Side-chain replacements in a nanobody against a Bacillus 3D domain protein

The target is a 3D domain-containing protein from Bacillus, possibly just one domain of it.

Target sequence: MKTGWFHENDQWYYLDANNGGAMVTGWNRTDGKMNYFKDNGQWINTRELTVTATAYTNDPAENGYKPGQHVYTKMGDDLTANPNLKVIAVDPSVIPLGSKVYVEGYGIAEARDTGGAIKGNKIDVFISSKQESSNWGRQTVKIYVLPKN

Starting nanobody, numbered sequentially along the chain: QVQLVESGGGLVQAGGSLRLSCAASGRTDSLEAVGWYRQAPGKQRELVAAILIGGATVYGDFVKGRFTISRGNAKNTVYLQMNSLSVEDTAVYYCAAQLPSDSPLFILGPDDMDYWGQGTQVTVSS

Backbone model:
């Protein structure tokens, strides 16, 4: 039974020893790094960054807007209508808008937003729950960025 | 400083179309959003459509697919194509623009816009 990394036709694959050598797909922690594997098993190298991460909400009381007023990301996502979206604000010169990411402690997300205070190796994660946003606080985490095609 | 000038308003029969233009001048390279708002007599100013710096578009619920916001080739002009007009669309239409803020939230209420045009009247007759 073959397990571990497998190279064929200039592409890398990973075979899970703990699952009968089954080919890994999707986000998977391999060799201490979060990696991504396409549906066909093809490995995609991610770019690892260490960032300062804060959280933001869509709560009117915390953001100084009227109840019932909708708020949007830079890319037009309606955060009022879709409070469970997993999106982050980034510096687009560091993490391009539209990038698919894995944020340690937050999970799978997309870079769809910006802010004037979000520059360099800083991100802001969207958390609609005021309590969960406060619990997130301000922390240093790793983020893994899929390269754009 | 930014100046916004609307044009293209007028009288139109119900079911007809109009295209509004908003020409922006001055320091327009910093605008984060440009949008159209309308105010009918005795009513509050309300969002019609906005186009965000990244190209995303947002529409008021009453638009229901009838209007389209777009940028011109020079990027200093924003258009509102209005189709299937009804008497309820009669209003003064204003172009407005928003400067960047520190917040990751776009808030597109009338009180959140930094620059306003003088308005252009749209009158839809039955």
């Amino acid at each position: 039974m073959k397990t571990g990394w497998f190279h064929e036709n200039d592409q890398w694959y990973y075979l899970d020893a703990n699952n009968g050598g089954a080919m890994v797909t999707g986000w998977n922690r391999t060799d201490g790094k979060m990696n991504y594997f396409k549906d066909n098993g093809q490995w995609i190298n991610t770019r690892e960054l260490t960032v300062t991460a804060t959280a933001y909400t869509n709560d009117p009381a915390e953001n100084g807007y009227k109840p019932g007023q909708h708020v949007y990301t830079k890319m037009g996502d309606d955060l009022t209508a879709n409070p469970n979206l997993k999106v982050i604000a980034v510096d687009p010169s560091v993490i391009p808008l539209g990038s698919k990411v894995y944020v340690e402690g937050y999970g799978i997300a997309e870079a769809r937003d910006t802010g004037g205070a979000i520059k360099g190796n800083k991100i802001d994660v969207f958390i609609s729950s005021k309590q969960e946003s406060s619990n997130w606080g301000r922390q240093t985490v790793k983020i893994y960025v899929l390269p754009k095609n | 400083q930014v100046q916004l000038v609307e044009s293209g308003g007028g009288l139109v029969q119900a079911g007809g179309s109009l295209r509004l233009s908003c020409a922006a001048s001055g320091r327009t390279d910093s605008l984060e959003a440009v949008g159209w708002y309308r105010q009918a007599p005795g009513k509050q100013r309300e969002l019609v459509a906005a186009i965000l710096i990244g190209g995303a578009t947002v529409y008021g619920d009453f638009v229901k697919g009838r209007f389209t916001i777009s940028r011109g080739n020079a990027k200093n002009t924003v258009y509102l194509q209005m189709n299937s007009l009804s008497v309820e669309d009669t209003a003064v239409y204003y172009c407005a623009a928003q400067l960047p803020s520190d917040s990751p939230l776009f808030i597109l209420g009338p009180d959140d816009m930094d620059y306003w045009g003088q308005g252009t009247q749209v009158t839809v007759s039955s």

All structures and outcomes here are computed predictions that no experiment has verified.

The first design changes binder Ile107, which rests against target Tyr65 from the CDR3 loop, to Thr. Is it likely to gain or lose predicted affinity? Likely neither, so the starting nanobody remains the parent, the best design so far. Threonine keeps the Tyr65 contact and also meets target Gln69 and Val71. Both side chains branch at the beta carbon, which may let one stand in for the other.

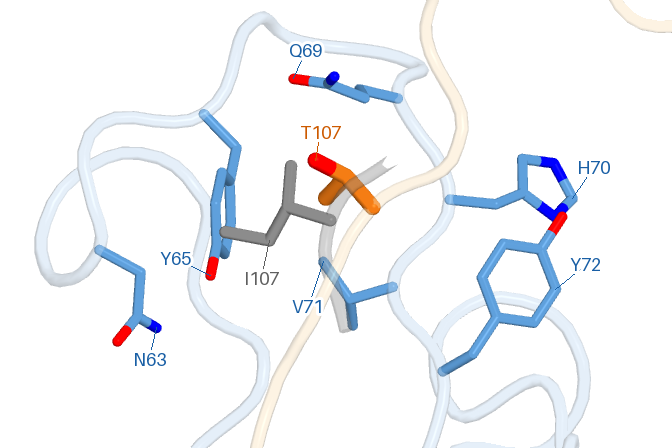
Ile107 to Thr, with the old side chain gray, the new one orange, and target residues including Tyr65, Gln69 and Val71 blue. The close-ups each come from a single predicted structure, whose polar contacts are dashed; the text counts only contacts that most of the models share.

Binder Asp102, also in CDR3, shares a backbone-to-backbone hydrogen bond with target Gly116. Is predicted binding weaker or stronger with Asp102 to Leu? Neither, and the parent stays. Leucine keeps the bond and leans on Gly116, while binder Phe106 loses contact with target Thr73. A main-chain bond needs no particular side chain, which probably explains the tolerance.

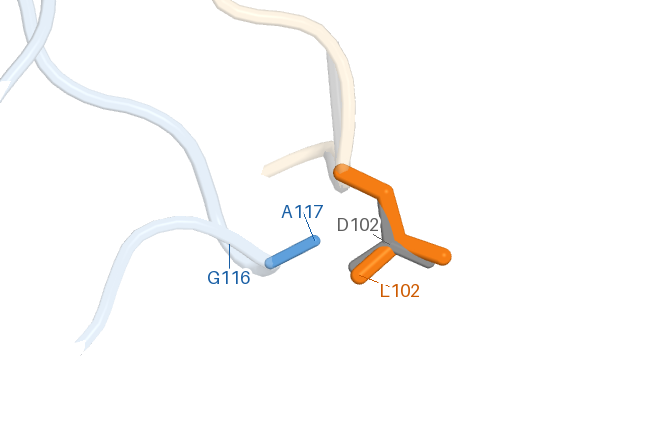
Asp102 to Leu, beside target Gly116 and Ala117.

Binder Leu105 in CDR3 nestles among target Tyr56, Asn63 and Val71. Is the Leu105 to Thr design a weaker or stronger partner? Much weaker, it appears from the prediction, and it is set aside. The nanobody can no longer be placed reliably on the target, so there are no new contacts to read. Threonine is shorter and carries a hydroxyl, and it probably cannot fill the largely nonpolar space that leucine occupies.

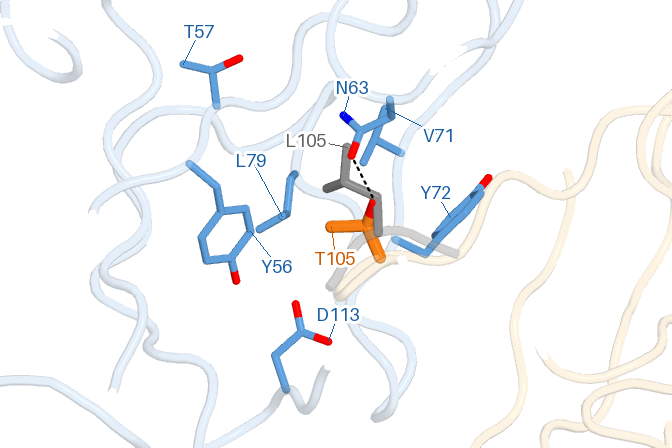
Leu105 to Thr, among target residues including Tyr56, Asn63 and Val71.

Binder Ser101 in CDR3 only grazes target Gly116. Would you say that Ser101 to Asn weakens or strengthens the grip? Neither: the modelled grip is essentially unchanged, and the replacement is not carried forward. Asparagine is just as marginal to Gly116, and binder Phe106 again slips off target Thr73. This side chain seems too peripheral for a swap between small polar residues to matter.

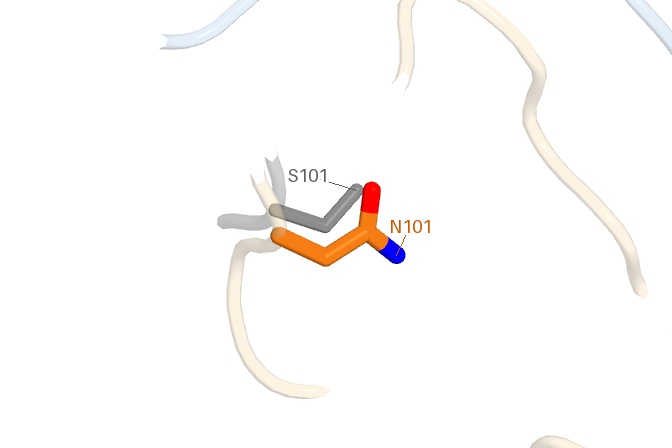
Ser101 to Asn, with no target residue near enough to be drawn.

In CDR2, binder Val58 lies against target Tyr72. True or false: with Val58 to Tyr, the nanobody no longer binds as well as the parent? True, it is predicted to bind far less well, and valine stays. No dependable arrangement of the complex emerges. Two aromatic rings can stack favorably, but only with room and a suitable angle, and a tyrosine may simply be too large for the gap beside Tyr72.

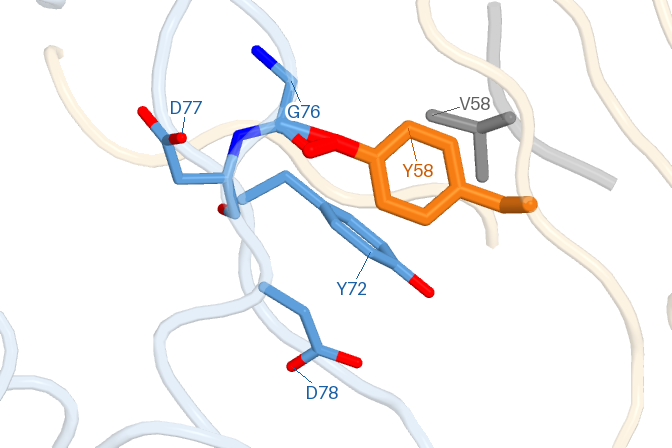
Val58 to Tyr, near target Tyr72, Gly76, Asp77 and Asp78.

Binder Ala56 in CDR2 touches target Met75. Is the Ala56 to Leu design likely to gain or lose affinity? Likely to lose it, by the prediction, so the parent is kept. The binding position becomes uncertain. Leucine and methionine are chemically compatible, so the likelier difficulty is size: where alanine already reaches the target, three more carbons could hold the surfaces apart.

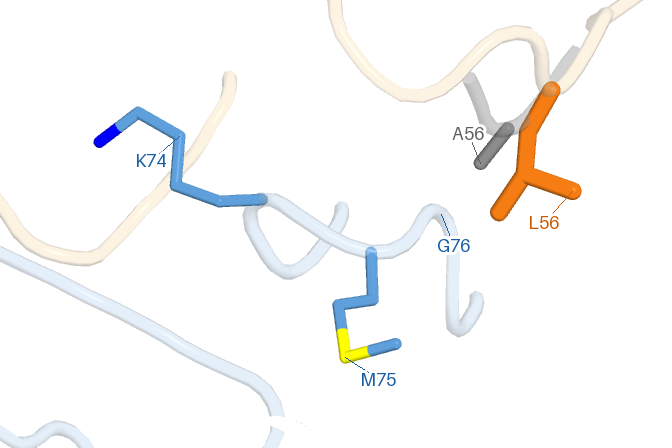
Ala56 to Leu, beside target Lys74, Met75 and Gly76.

Weaker or stronger: the binder with Leu105 to Asn, at the position that meets target Tyr56, Asn63 and Val71? Far weaker in the prediction, and the design is dropped. It yields no trustworthy bound structure. Asparagine has roughly the outline of leucine but ends in a polar amide, which is costly to bury without hydrogen-bond partners. That suggests the site needs leucine's hydrophobic character as well as its shape.

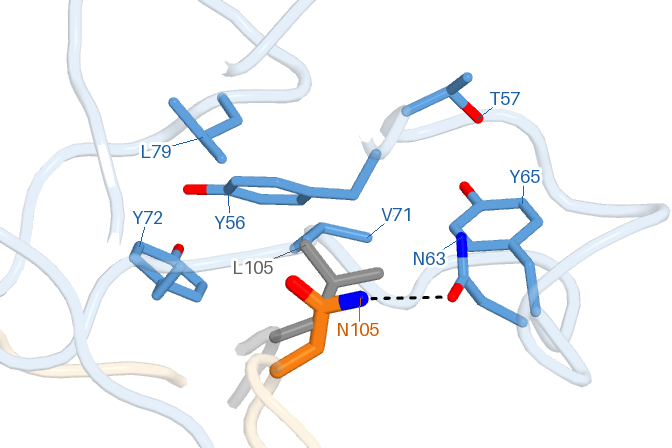
Leu105 to Asn, with target Tyr56, Asn63, Tyr65 and Val71 among its neighbors.

Another design changes binder Leu105 to His, offering a ring to the same target Tyr56, Asn63 and Val71. Is it a weaker or stronger partner? Much weaker, as computed, so leucine remains. Where this nanobody would sit is unresolved. Histidine has ample bulk, but its ring is flat and polar, probably a poor substitute for a branched hydrocarbon.

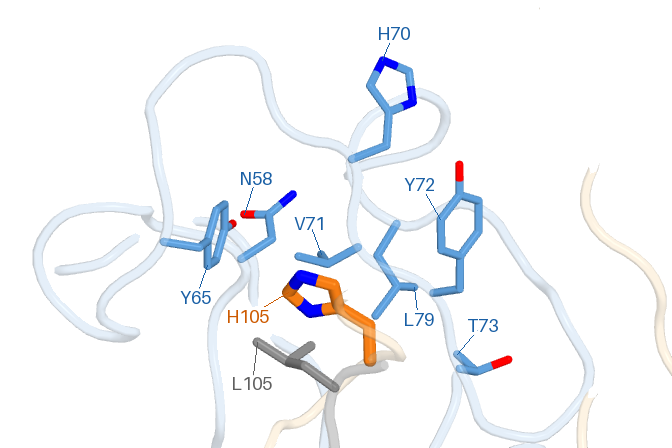
Leu105 to His, laid onto the parent's pose, near target residues including Asn58, Tyr65, Val71 and Leu79.

Binder Pro104 in CDR3 sits against target Tyr56. Can you tell whether Pro104 to Arg weakens or strengthens the grip? It greatly weakens the predicted grip, and proline is retained. The model settles on no convincing complex. Proline restricts the backbone and presents a compact ring that suits an aromatic neighbor. A long, flexible, charged arginine presumably gives up both advantages, although this one design cannot say which matters more.

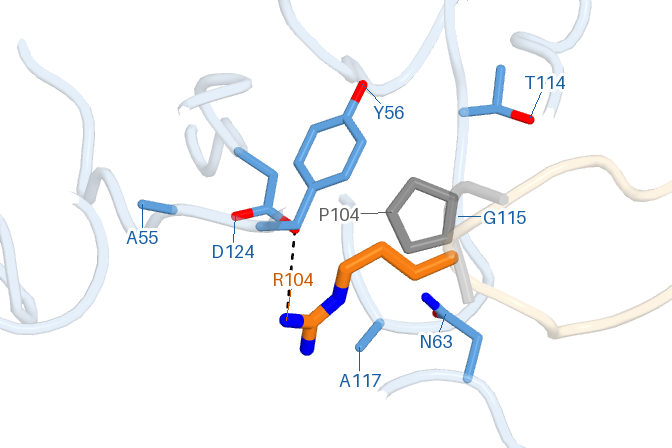
Pro104 to Arg, near target residues including Tyr56, Thr114 and Asp124.

The next design changes binder Val58, the CDR2 neighbor of target Tyr72, to Ile. True or false: it no longer binds as well as the parent? False; it is predicted to bind better, and the design with Ile58 becomes the parent. Isoleucine rests on the same Tyr72, so no new partner explains the gain. Its one extra carbon may fill the gap more snugly, without the crowding suspected for tyrosine.

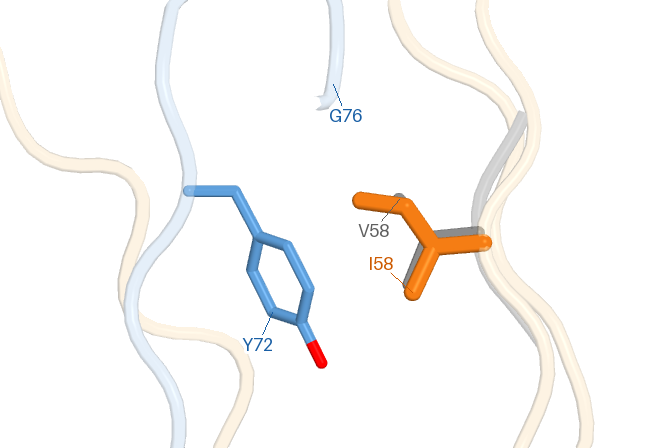
Val58 to Ile, beside target Tyr72 and Gly76.

In CDR1, binder Glu32 forms a salt bridge with target Lys74. Is the Glu32 to Tyr design likely to gain or lose affinity? Likely neither; predicted affinity holds, and the parent keeps its glutamate. The salt bridge disappears, and tyrosine lies against Lys74 instead. Lysine has a hydrocarbon stem beneath its charged tip, so contact with a ring may roughly repay the lost charge pairing.

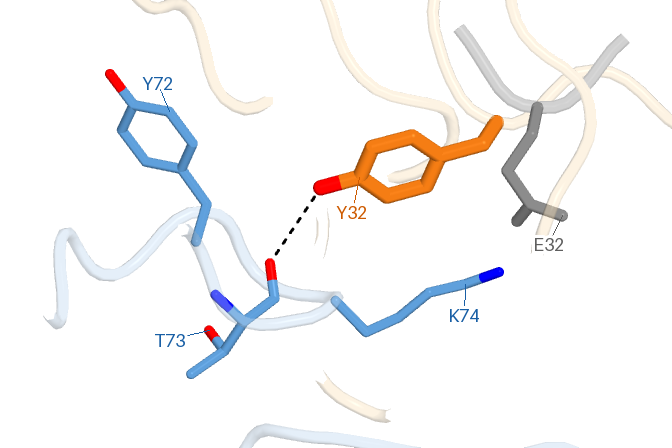
Glu32 to Tyr, near target Tyr72, Thr73 and Lys74.

Weaker or stronger: the binder with Leu105 to Phe, where leucine contacts target Tyr56, Asn63 and Val71? Weaker, the model predicts, and the parent stands. Phenylalanine keeps those partners and reaches target Tyr65 and Leu79. Nearby, binder Ile107 picks up target Gln69, but binder Phe106 no longer presses against target Tyr72. The nonpolar ring seems to be accommodated at the cost of disturbing the loop, so touching more residues need not mean a better fit.

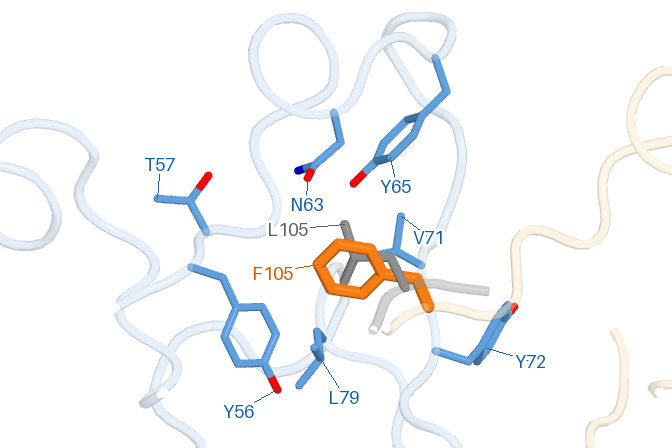
Leu105 to Phe, among target residues including Tyr56, Asn63, Tyr65, Val71 and Leu79.

Binder Ala56 to Leu, at the contact with target Met75, is now made in the parent carrying Ile58. Is this design a weaker or stronger partner? Much weaker, it appears from the model, and alanine stays. Once more the complex has no well-defined geometry. The replacement loses with either valine or isoleucine at position 58, which supports the idea that space at position 56 is tight.

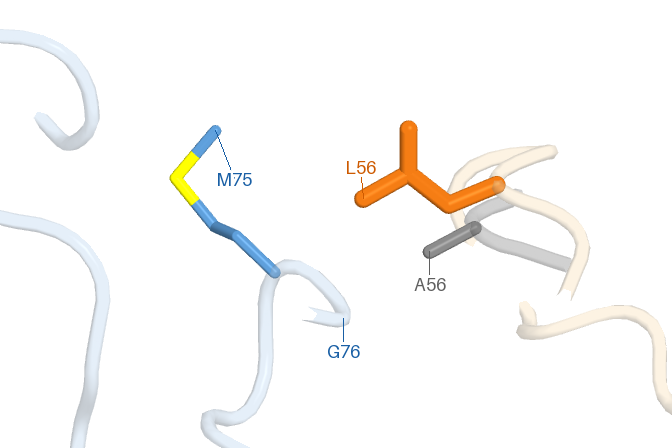
Ala56 to Leu, next to target Met75 and Gly76.

Binder Ile58 leans on target Tyr72. Would you expect Ile58 to Trp to weaken or strengthen the grip? It weakens the computed grip sharply, and isoleucine is kept. The nanobody finds no clear seat on the target. Both tyrosine and tryptophan fare badly here while isoleucine improves on valine, so the site appears to have room for a little more hydrocarbon but not for a large ring.

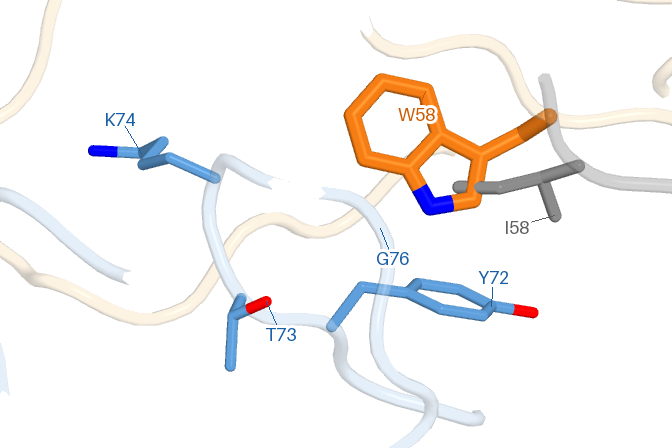
Ile58 to Trp, near target Tyr72, Thr73, Lys74 and Gly76.

Changing binder Leu105 to Asp puts a negative charge where leucine meets target Tyr56, Asn63 and Val71. True or false: this design no longer binds as well as the parent? True, its predicted binding is far poorer, and it is discarded. Its placement is too uncertain for contacts to be assigned. Stripping water from a carboxylate is expensive, and none of leucine's partners offers a positive charge in return, which probably accounts for the loss.

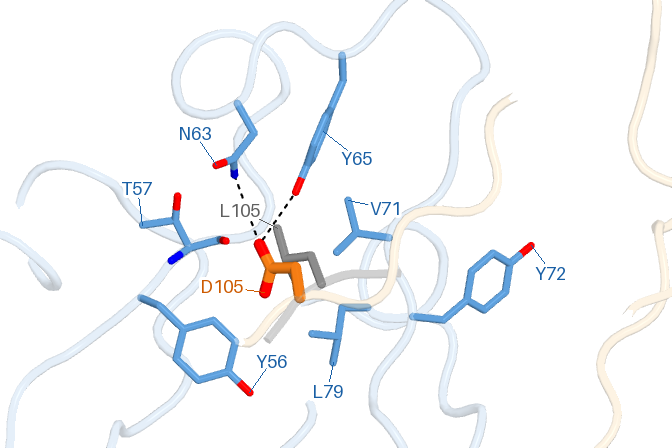
Leu105 to Asp, surrounded by target residues including Tyr56, Asn63 and Val71.

Binder Gly54 in CDR2 has no consistent contact with the target. Is the Gly54 to Tyr design likely to gain or lose affinity? Likely to gain a great deal, by the prediction, and Tyr54 joins Ile58 in the new parent. Tyrosine settles against target Lys74, Met75, Leu97 and Thr114. These residues offer considerable nonpolar surface that glycine, lacking a side chain, cannot reach. Bulk probably helps here because it enters vacant space, whereas positions 56 and 58 already touch the target with small side chains.

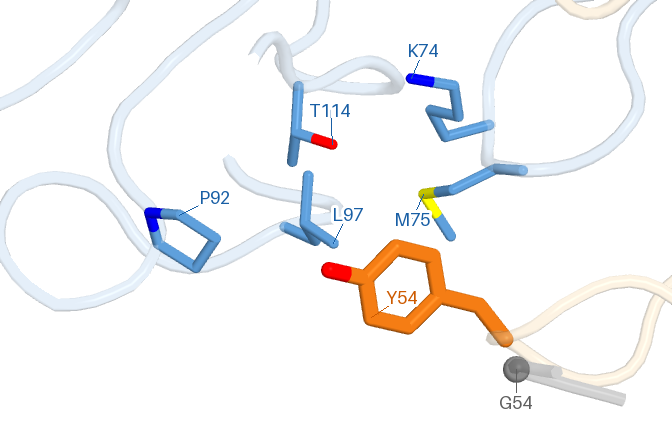
Gly54 to Tyr, with target Lys74, Met75, Pro92, Leu97 and Thr114.

Binder Phe106 in CDR3 lies against target Tyr72 and Lys74, and its backbone is hydrogen-bonded to that of Tyr72. Weaker or stronger: the binder with Phe106 to Val? Far stronger in the prediction, so Val106 is carried forward too. Valine preserves the bond and both contacts, while binder Pro104 gains a backbone hydrogen bond to target Lys74 and a contact with target Ala89. The smaller side chain may let the loop seat more closely, and its beta branching may favor an extended backbone suited to pairing with Tyr72.

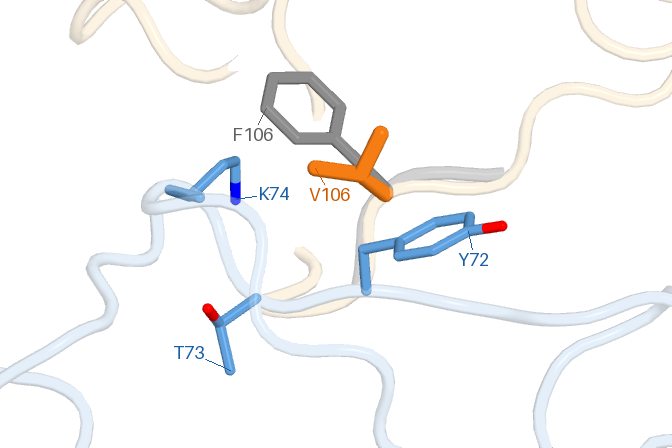
Phe106 to Val, alongside target Tyr72, Thr73 and Lys74.

Binder Leu52 in CDR2 only brushes target Thr73, Lys74 and Gly76. Is the Leu52 to Trp design a weaker or stronger partner? Weaker, as modelled, and leucine stays. Tryptophan presses on target Tyr72, Lys74 and Gly76 and hydrogen-bonds to the backbone of Thr73, while binder Ser101 gains a backbone hydrogen bond to Lys74. However, binder Tyr54 loses its contacts with target Lys74 and Thr114, and binder Pro104 loses its bond to Lys74. The large ring seems to displace interactions worth more than those it adds.

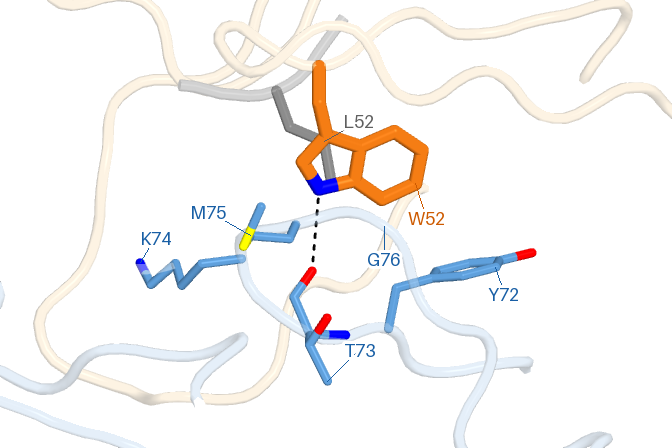
Leu52 to Trp, beside the target stretch from Tyr72 to Gly76.

The best design overall combines Val58 to Ile, Gly54 to Tyr and Phe106 to Val. It is predicted to bind far better than the starting nanobody, and its interface is modelled with confidence.

Final nanobody: QVQLVESGGGLVQAGGSLRLSCAASGRTDSLEAVGWYRQAPGKQRELVAAILIYGATIYGDFVKGRFTISRGNAKNTVYLQMNSLSVEDTAVYYCAAQLPSDSPLVILGPDDMDYWGQGTQVTVSS

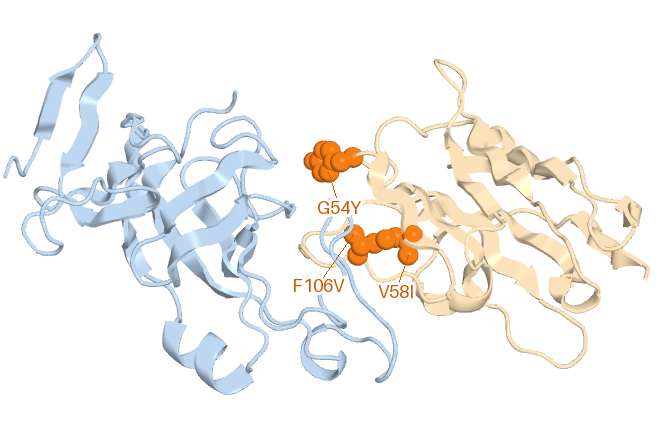
The whole final complex, with the target pale blue, the binder pale orange, and binder Tyr54, Ile58 and Val106 as orange spheres.

The predictions favor a binder anchored by a compact, nonpolar stretch of CDR3. Binder Pro104 lies on target Tyr56 and Ala89, and binder Leu105 fits among target Tyr56, Asn58, Asn63 and Val71, where it outperforms every alternative tried. At binder position 106, valine is preferred to phenylalanine and keeps the backbone bond to target Tyr72. In CDR2, the predictions favor a tyrosine at 54 to cover target Lys74, Leu97 and Thr114, a medium-sized branched isoleucine at 58 against target Tyr72 and Gly76, and a small residue at 56. Binder positions 32, 101, 102 and 107 each tolerate the one replacement tried.

The predictions disfavor polar or charged side chains at binder position 105 and, less severely, phenylalanine there. They also argue against arginine at 104, leucine at 56, large aromatic rings at 58 and tryptophan at 52. Added bulk appears to pay where it reaches uncovered target surface, and to cost where it crowds contacts that already fit.